Engineer: The target is ribonucleoside-diphosphate reductase from the Patescibacteria group: MQNPIELTRRRLPDERKGFIHRFQIEGGHKGYITVGIYEDGTPGELFIVMSKGGSTLSGLMDTIAVSVSMLLQHGVPLKLLVKKFANTRFEPFGQTSNLCIPEATSISDYIFRWLGMKFLSLEELTEIGVLTKCHQCEKVIVGENTSYTCIACLSH

The starting nanobody, numbered sequentially along its chain, is: EVQLQASGGGFVQPGGSLRLSCAASGYLSDLFFVGWFRQAPGKEREFVSAIRMGIRGDTYYADSVKGRFTISRDNSKNTVYLQMNSLRAEDTATYYCAPAVLLSPRSLRRYSKYWGQGTQVTVSS

Analyst: Every structure and binding effect discussed here is inferred by computation, not observed.

Engineer: The first round is Phe33Glu in the binder's CDR1, where the phenylalanine rests against target Met117. Does it make the association less stable?

Analyst: No, predicted stability is about the same, so Phe33 stays. The glutamate only grazes target Leu122, and the binder shifts. Binder Arg52 and Arg56 each lose a hydrogen bond, while Tyr60 gains one to target Glu123. The gains and losses may cancel.

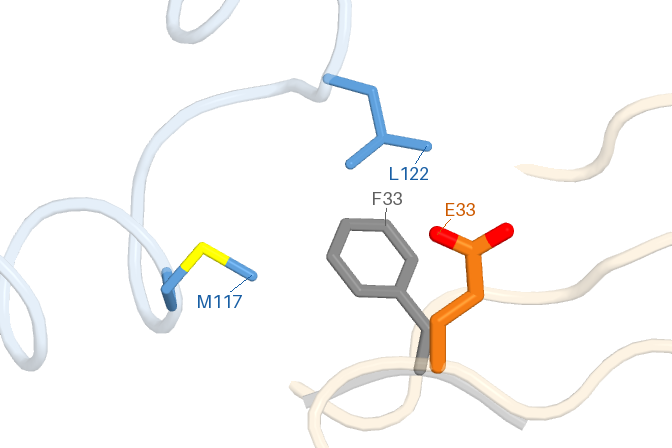
Phe33Glu near target Met117 and Leu122, with the old side chain gray, the new one orange and target residues blue. In every panel, a dashed line is a polar contact in that particular model; the text goes by what most predictions agree on, which may be fewer bonds.

Engineer: Next come Phe32Asp, Asp58Gln and Pro99Ile. Phe32 packs against target Cys100, Ile101, Trp114 and Met117, Asp58 in CDR2 brushes target Ser121, and Pro99 in CDR3 has no lasting contact. Do they help or hurt?

Analyst: They hurt the prediction badly and are dropped. The binder cannot be placed reliably. Putting a charge into Phe32's hydrophobic patch is a plausible cause, but the three effects cannot be separated.

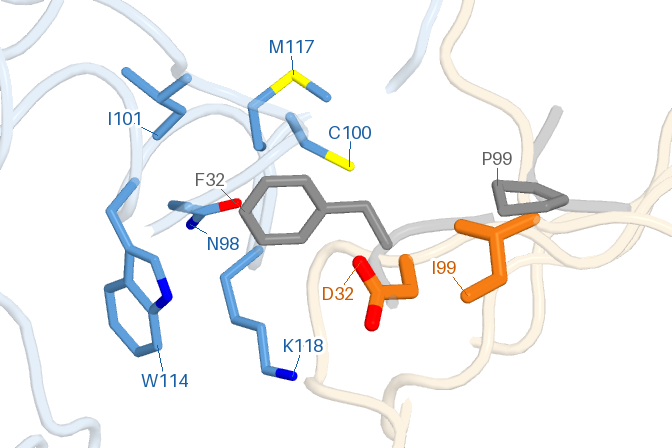
Phe32Asp and Pro99Ile laid onto the earlier pose, with target Cys100, Ile101, Trp114 and Met117.

Engineer: In CDR3, Pro105 has no consistent contact and Ser107 just reaches target Leu99 and Pro102. Would Pro105Phe with Ser107Glu make the binder better?

Analyst: Probably not; it looks worse, so the starting design stands. Again no trustworthy pose emerges, leaving no contacts to explain the loss.

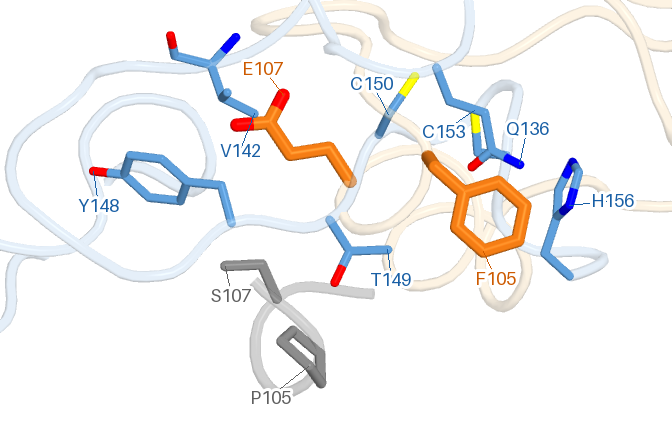
Ser107Glu and Pro105Phe laid onto the earlier pose, with target Val142, Tyr148 and Thr149.

Engineer: Leu102, also in CDR3, lightly touches target Val142 and Thr149. How does Leu102Pro change affinity?

Analyst: It probably raises it, making this the best design so far. The proline packs against target Cys100, Met117 and Leu131, and binder Phe33 gains target Ile141, though Arg52 loses a hydrogen bond. A compact, rigid ring likely suits this hydrophobic patch and may steady the loop.

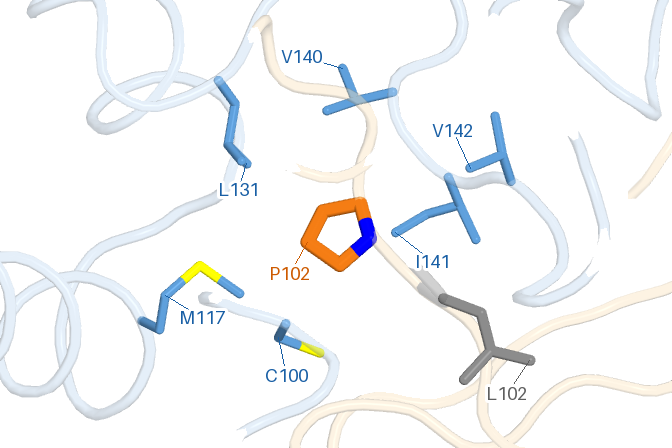
Leu102Pro with target Cys100, Met117 and Leu131, the old binder laid onto the new pose.

Engineer: With that carried forward, binder Pro105 skims target Val130 and Thr132. Could Pro105Ser cost the binder some of its grip?

Analyst: Yes, the predicted grip loosens, and Pro105 stays. The serine finds no steady partner. The binder moves, gaining some contacts, but its Phe33 leaves target Ile141 and its Arg56 stops packing on target Leu120. In this design, the proline may help hold the loop in position.

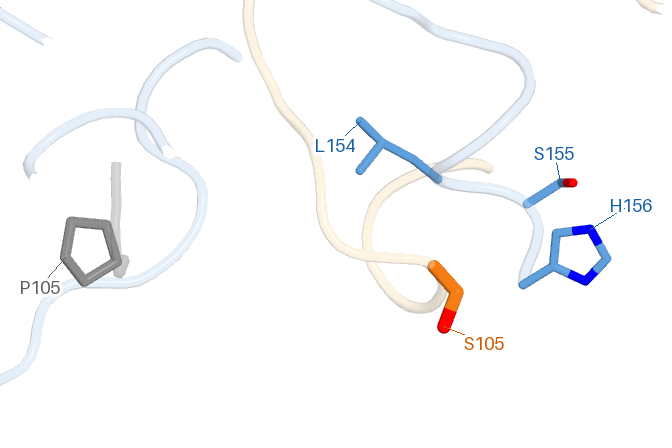
Pro105Ser with target Leu154, Ser155 and His156, the old binder laid onto the new pose.

Engineer: Now take Phe33Tyr, Arg52Glu and Arg106Leu. Phe33 contacts target Met117, Leu122 and Ile141. Arg52 in CDR2 hydrogen-bonds to the target backbone at Met117 and Leu120. Arg106 in CDR3 hydrogen-bonds to target Asn87 and forms a salt bridge with Asp109, close to the like-charged Arg113. Would ordering this give me a better binder?

Analyst: No, the prediction is a worse binder, so none is kept. In a shifted pose, Tyr33 retains only target Leu122, Glu52 hardly reaches Met117 and Lys118, and Leu106 lies against Glu103. Losing both arginines' polar bonds is a likely cost, since neither substitute can donate side-chain hydrogen bonds, but no replacement is isolated.

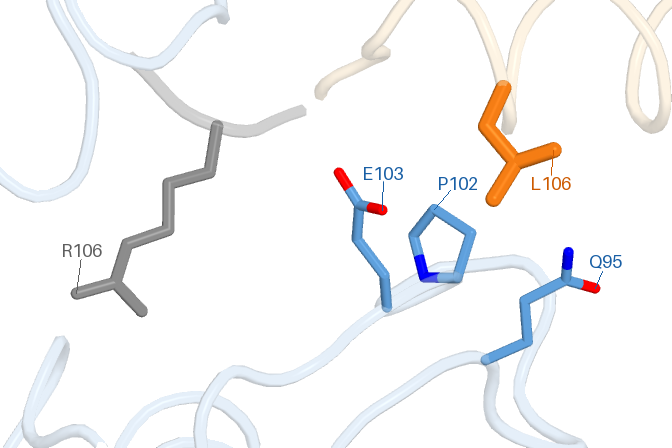
Arg106Leu with target Gln95, Pro102 and Glu103, the old binder laid onto the new pose.

Engineer: What about Phe33Ile with Val101Tyr? Phe33 has those same three partners, while Val101 in CDR3 makes a backbone hydrogen bond with target Val142 and rests on Glu144. Does the pair make the association less stable?

Analyst: No, the modelled association becomes more stable, and this is now the best design so far. Ile33 packs on target Ile151 and Tyr101 on target Leu99. As the pose shifts, binder Phe32 and Arg52 gain target Leu122, though Phe32 leaves Cys100 and Trp114. Better hydrophobic matching may be the reason, with the credit belonging to the pair.

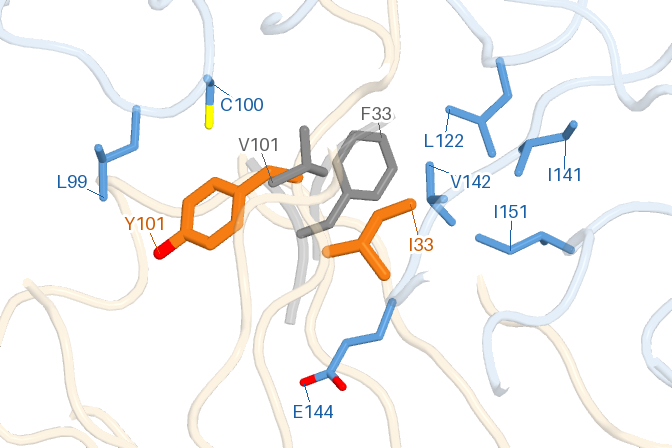
Val101Tyr and Phe33Ile with target Leu99, Leu122, Val142 and Ile151.

Engineer: In that design, binder Pro102 sits against target Cys100 and Met117. Does Pro102Met help or hurt?

Analyst: It is predicted to hurt, so the proline stays. Methionine reaches target Leu131, Thr132 and Lys133 instead. The binder shifts, and although its Arg106 gains a salt bridge with target Glu103, its Leu103 loses a backbone hydrogen bond with target Thr132. As with leucine, hydrophobicity alone seems no substitute for proline's shape.

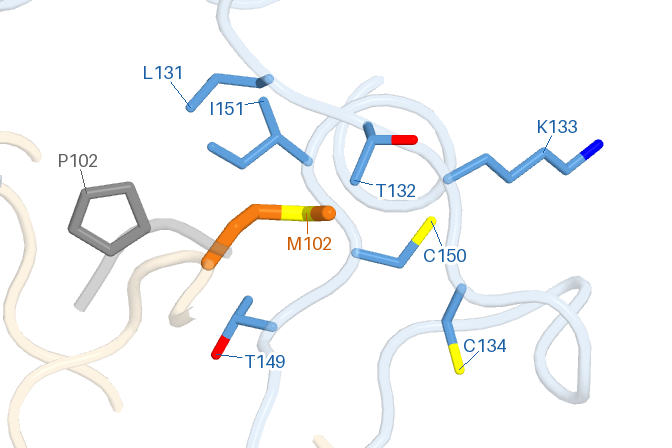
Pro102Met with target Leu131, Thr132 and Lys133.

Engineer: Binder Phe32 now contacts target Met117, Leu122 and Leu131, and Tyr101 contacts target Leu99. Would Phe32Glu with Tyr101Met make the binder better?

Analyst: Probably not; it looks far worse, and both are dropped. In the altered pose, Met101 keeps target Leu99 and adds Cys100 and a backbone bond to Gly143. Glu32 lies against target Cys100 and Met117, without either leucine. A charge on that nonpolar surface is the likelier culprit, though it is not tested alone.

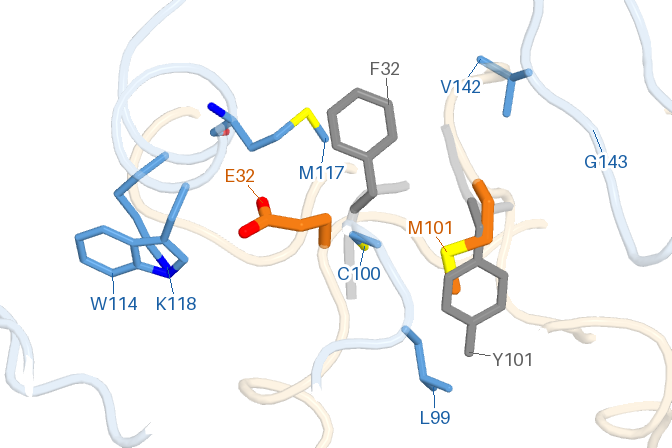
Phe32Glu and Tyr101Met with target Leu99, Cys100, Met117 and Gly143.

Engineer: Take Phe32Leu at that same site, with Ser112Ala in CDR3, where the serine grazes target Glu144. How do they change affinity?

Analyst: They probably lower it, so neither is kept. Leu32 packs only on target Cys100, and Ala112 has no stable contact. The binder moves, and new contacts from its Asp30 and Leu31 apparently do not compensate. Position 32 may need the broad aromatic ring, although the alanine could contribute to the loss.

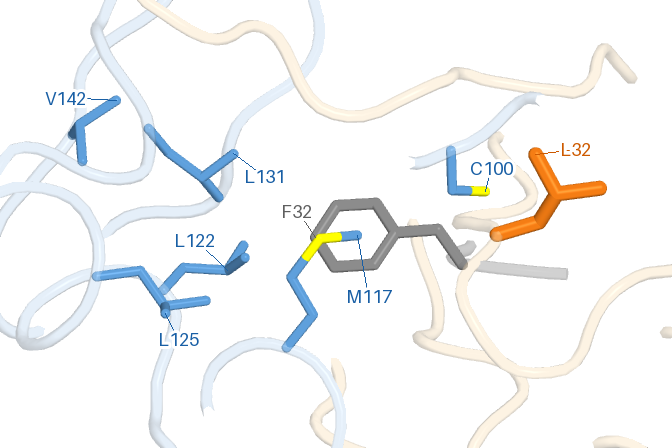
Phe32Leu with target Cys100, Met117, Leu122 and Leu131.

Engineer: Next are Leu31Glu in CDR1 and Gly54Asp and Ile55Tyr in CDR2. Leu31 brushes target Cys100, Gly54 brushes target Lys118, and Ile55 packs against target Phe19 and Phe119. Could these cost some grip?

Analyst: Yes, the predicted grip loosens greatly, and all three are dropped. With no dependable pose, the cause is uncertain. Added charge, lost glycine flexibility or crowding against the target's phenylalanines could each matter.

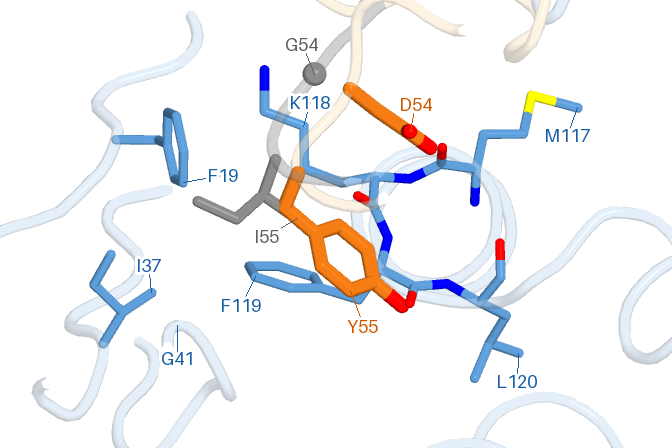
Ile55Tyr and Gly54Asp laid onto the earlier pose, with target Phe19, Lys118 and Phe119.

Engineer: Binder Leu31 still just touches target Cys100, and Pro102 rests on Cys100 and Met117. Would ordering Leu31Phe with Pro102Lys give me a better binder?

Analyst: No, I expect a much worse one, so neither stays. Phe31 also only grazes target Cys100, while Lys102 hydrogen-bonds to the backbone of target Ser147. The pose changes, with binder Tyr101 losing target Leu99 and binder Leu103 losing its bond to target Thr132. That echoes Pro102Met and points toward the missing proline, without clearing Phe31.

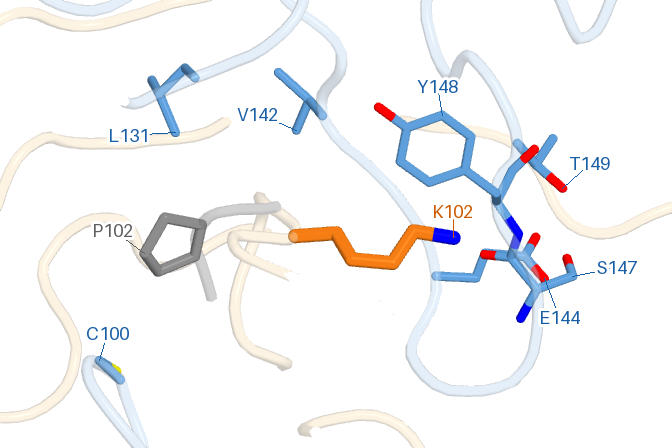
Pro102Lys with target Cys100, Leu131 and Ser147.

Engineer: Tyr111 in CDR3 has no persistent target contact in this design. Does Tyr111Asn make the association less stable?

Analyst: No, computed stability is about the same, and the tyrosine stays. The asparagine packs against target Leu154, but a small polar side chain presumably gains little from a leucine.

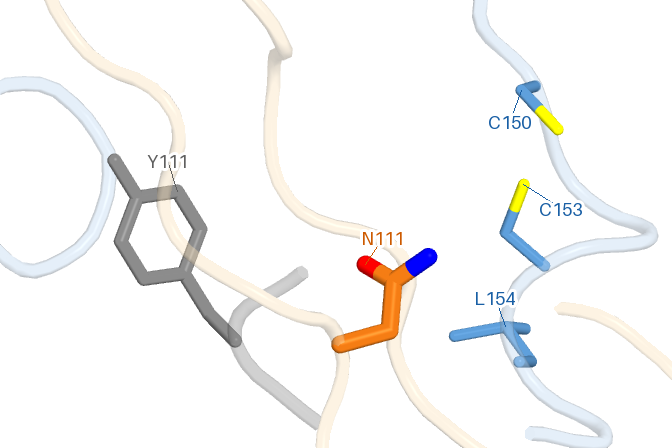
Tyr111Asn with target Cys150, Cys153 and Leu154, the old binder laid onto the new pose.

Engineer: Consider Ala100Ile, Pro105Ser and Leu108Val, all in CDR3. Ala100 packs on target Val142, Pro105 skims target Gly129, Val130 and Thr132, and Leu108 has no regular partner. Do they help or hurt?

Analyst: They are predicted to help, giving the best design so far. The pose shifts, Ser105 hydrogen-bonds to target Arg113, and binder Arg106 gains a hydrogen bond to target Thr105. Ile100 only brushes target Ile151, and Val108 has no steady contact. Pro105Ser hurt by itself in an earlier design, so its value seems to depend on the surrounding loop letting it reach a partner.

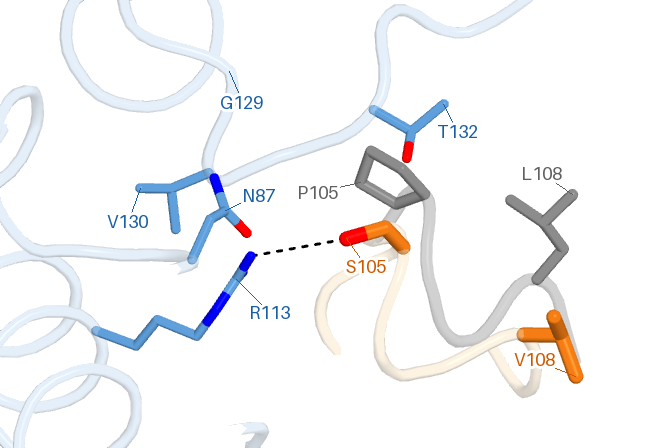
Pro105Ser and Leu108Val with target Asn87, Arg113, Val130 and Thr132.

Engineer: From there, binder Ile33 contacts target Leu122 and Ile151, Ile100 grazes Ile151, and Pro102 contacts Cys100 and Met117. Would Ile33Ala, Ile100Ala and Pro102Leu make the binder better?

Analyst: Probably not; it looks far worse, and they are dropped. Neither alanine holds a contact, and Leu102 packs only on target Leu131. The binder shifts and loses the new hydrogen bonds from Ser105 and Arg106. Thinner hydrophobic packing and a less constrained loop may both contribute.

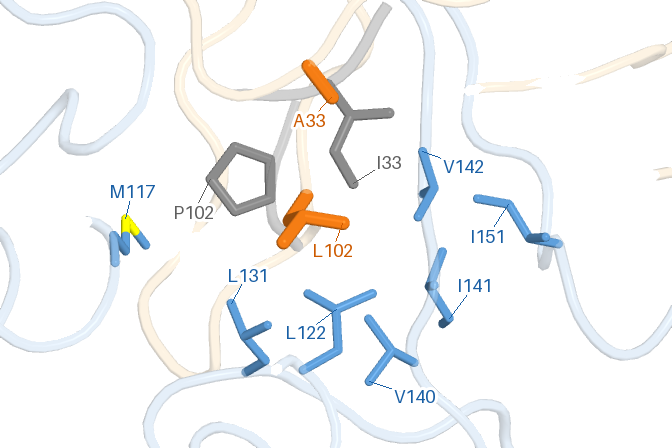
Pro102Leu and Ile33Ala with target Met117, Leu122, Leu131 and Ile151.

Engineer: Which design is best overall?

Analyst: The one carrying Phe33Ile, Ala100Ile, Val101Tyr, Leu102Pro, Pro105Ser and Leu108Val. It is predicted to bind far better than the start, with a confidently modelled interface: EVQLQASGGGFVQPGGSLRLSCAASGYLSDLFIVGWFRQAPGKEREFVSAIRMGIRGDTYYADSVKGRFTISRDNSKNTVYLQMNSLRAEDTATYYCAPIYPLSSRSVRRYSKYWGQGTQVTVSS

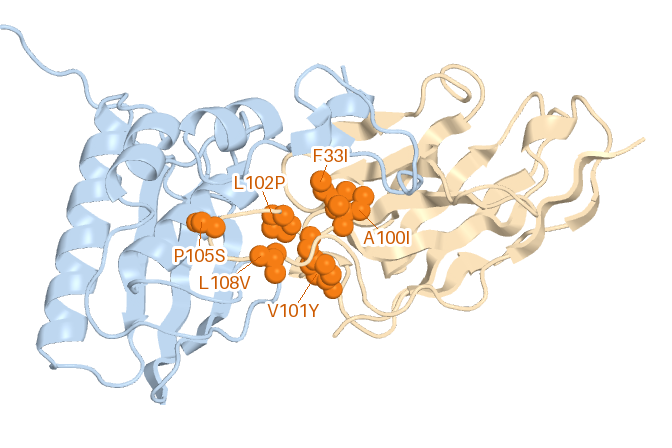
The final complex, with the target pale blue, the binder pale orange and the side chains that differ from the start as orange spheres.

Engineer: What does this target want from a binder?

Analyst: The predictions favor hydrophobic packing bordered by polar bonds. Proline at binder position 102, against target Cys100 and Met117, has the clearest support. Evidence from combined replacements favors Phe32 on target Met117 and Leu122, Ile33 on Leu122 and Ile151, and Tyr101 on Leu99.

In CDR2, the modelled interface has Arg52 and Arg56 hydrogen-bonding to the target backbone at Met117, Phe119 and Leu120, with Ile55 against two target phenylalanines. In CDR3, Arg106 pairs with target Asp109, Leu103 bonds backbone to backbone with target Thr132, and Ser105 appears useful where it can reach target Arg113. Framework residues Phe37, Phe47, Tyr60 and Trp115, never varied here, cover target Tyr148, Ile151 and Leu154.

The predictions argue against acidic or smaller side chains at binder position 32, removing Arg52 and Arg106 together, and long, flexible side chains at 102.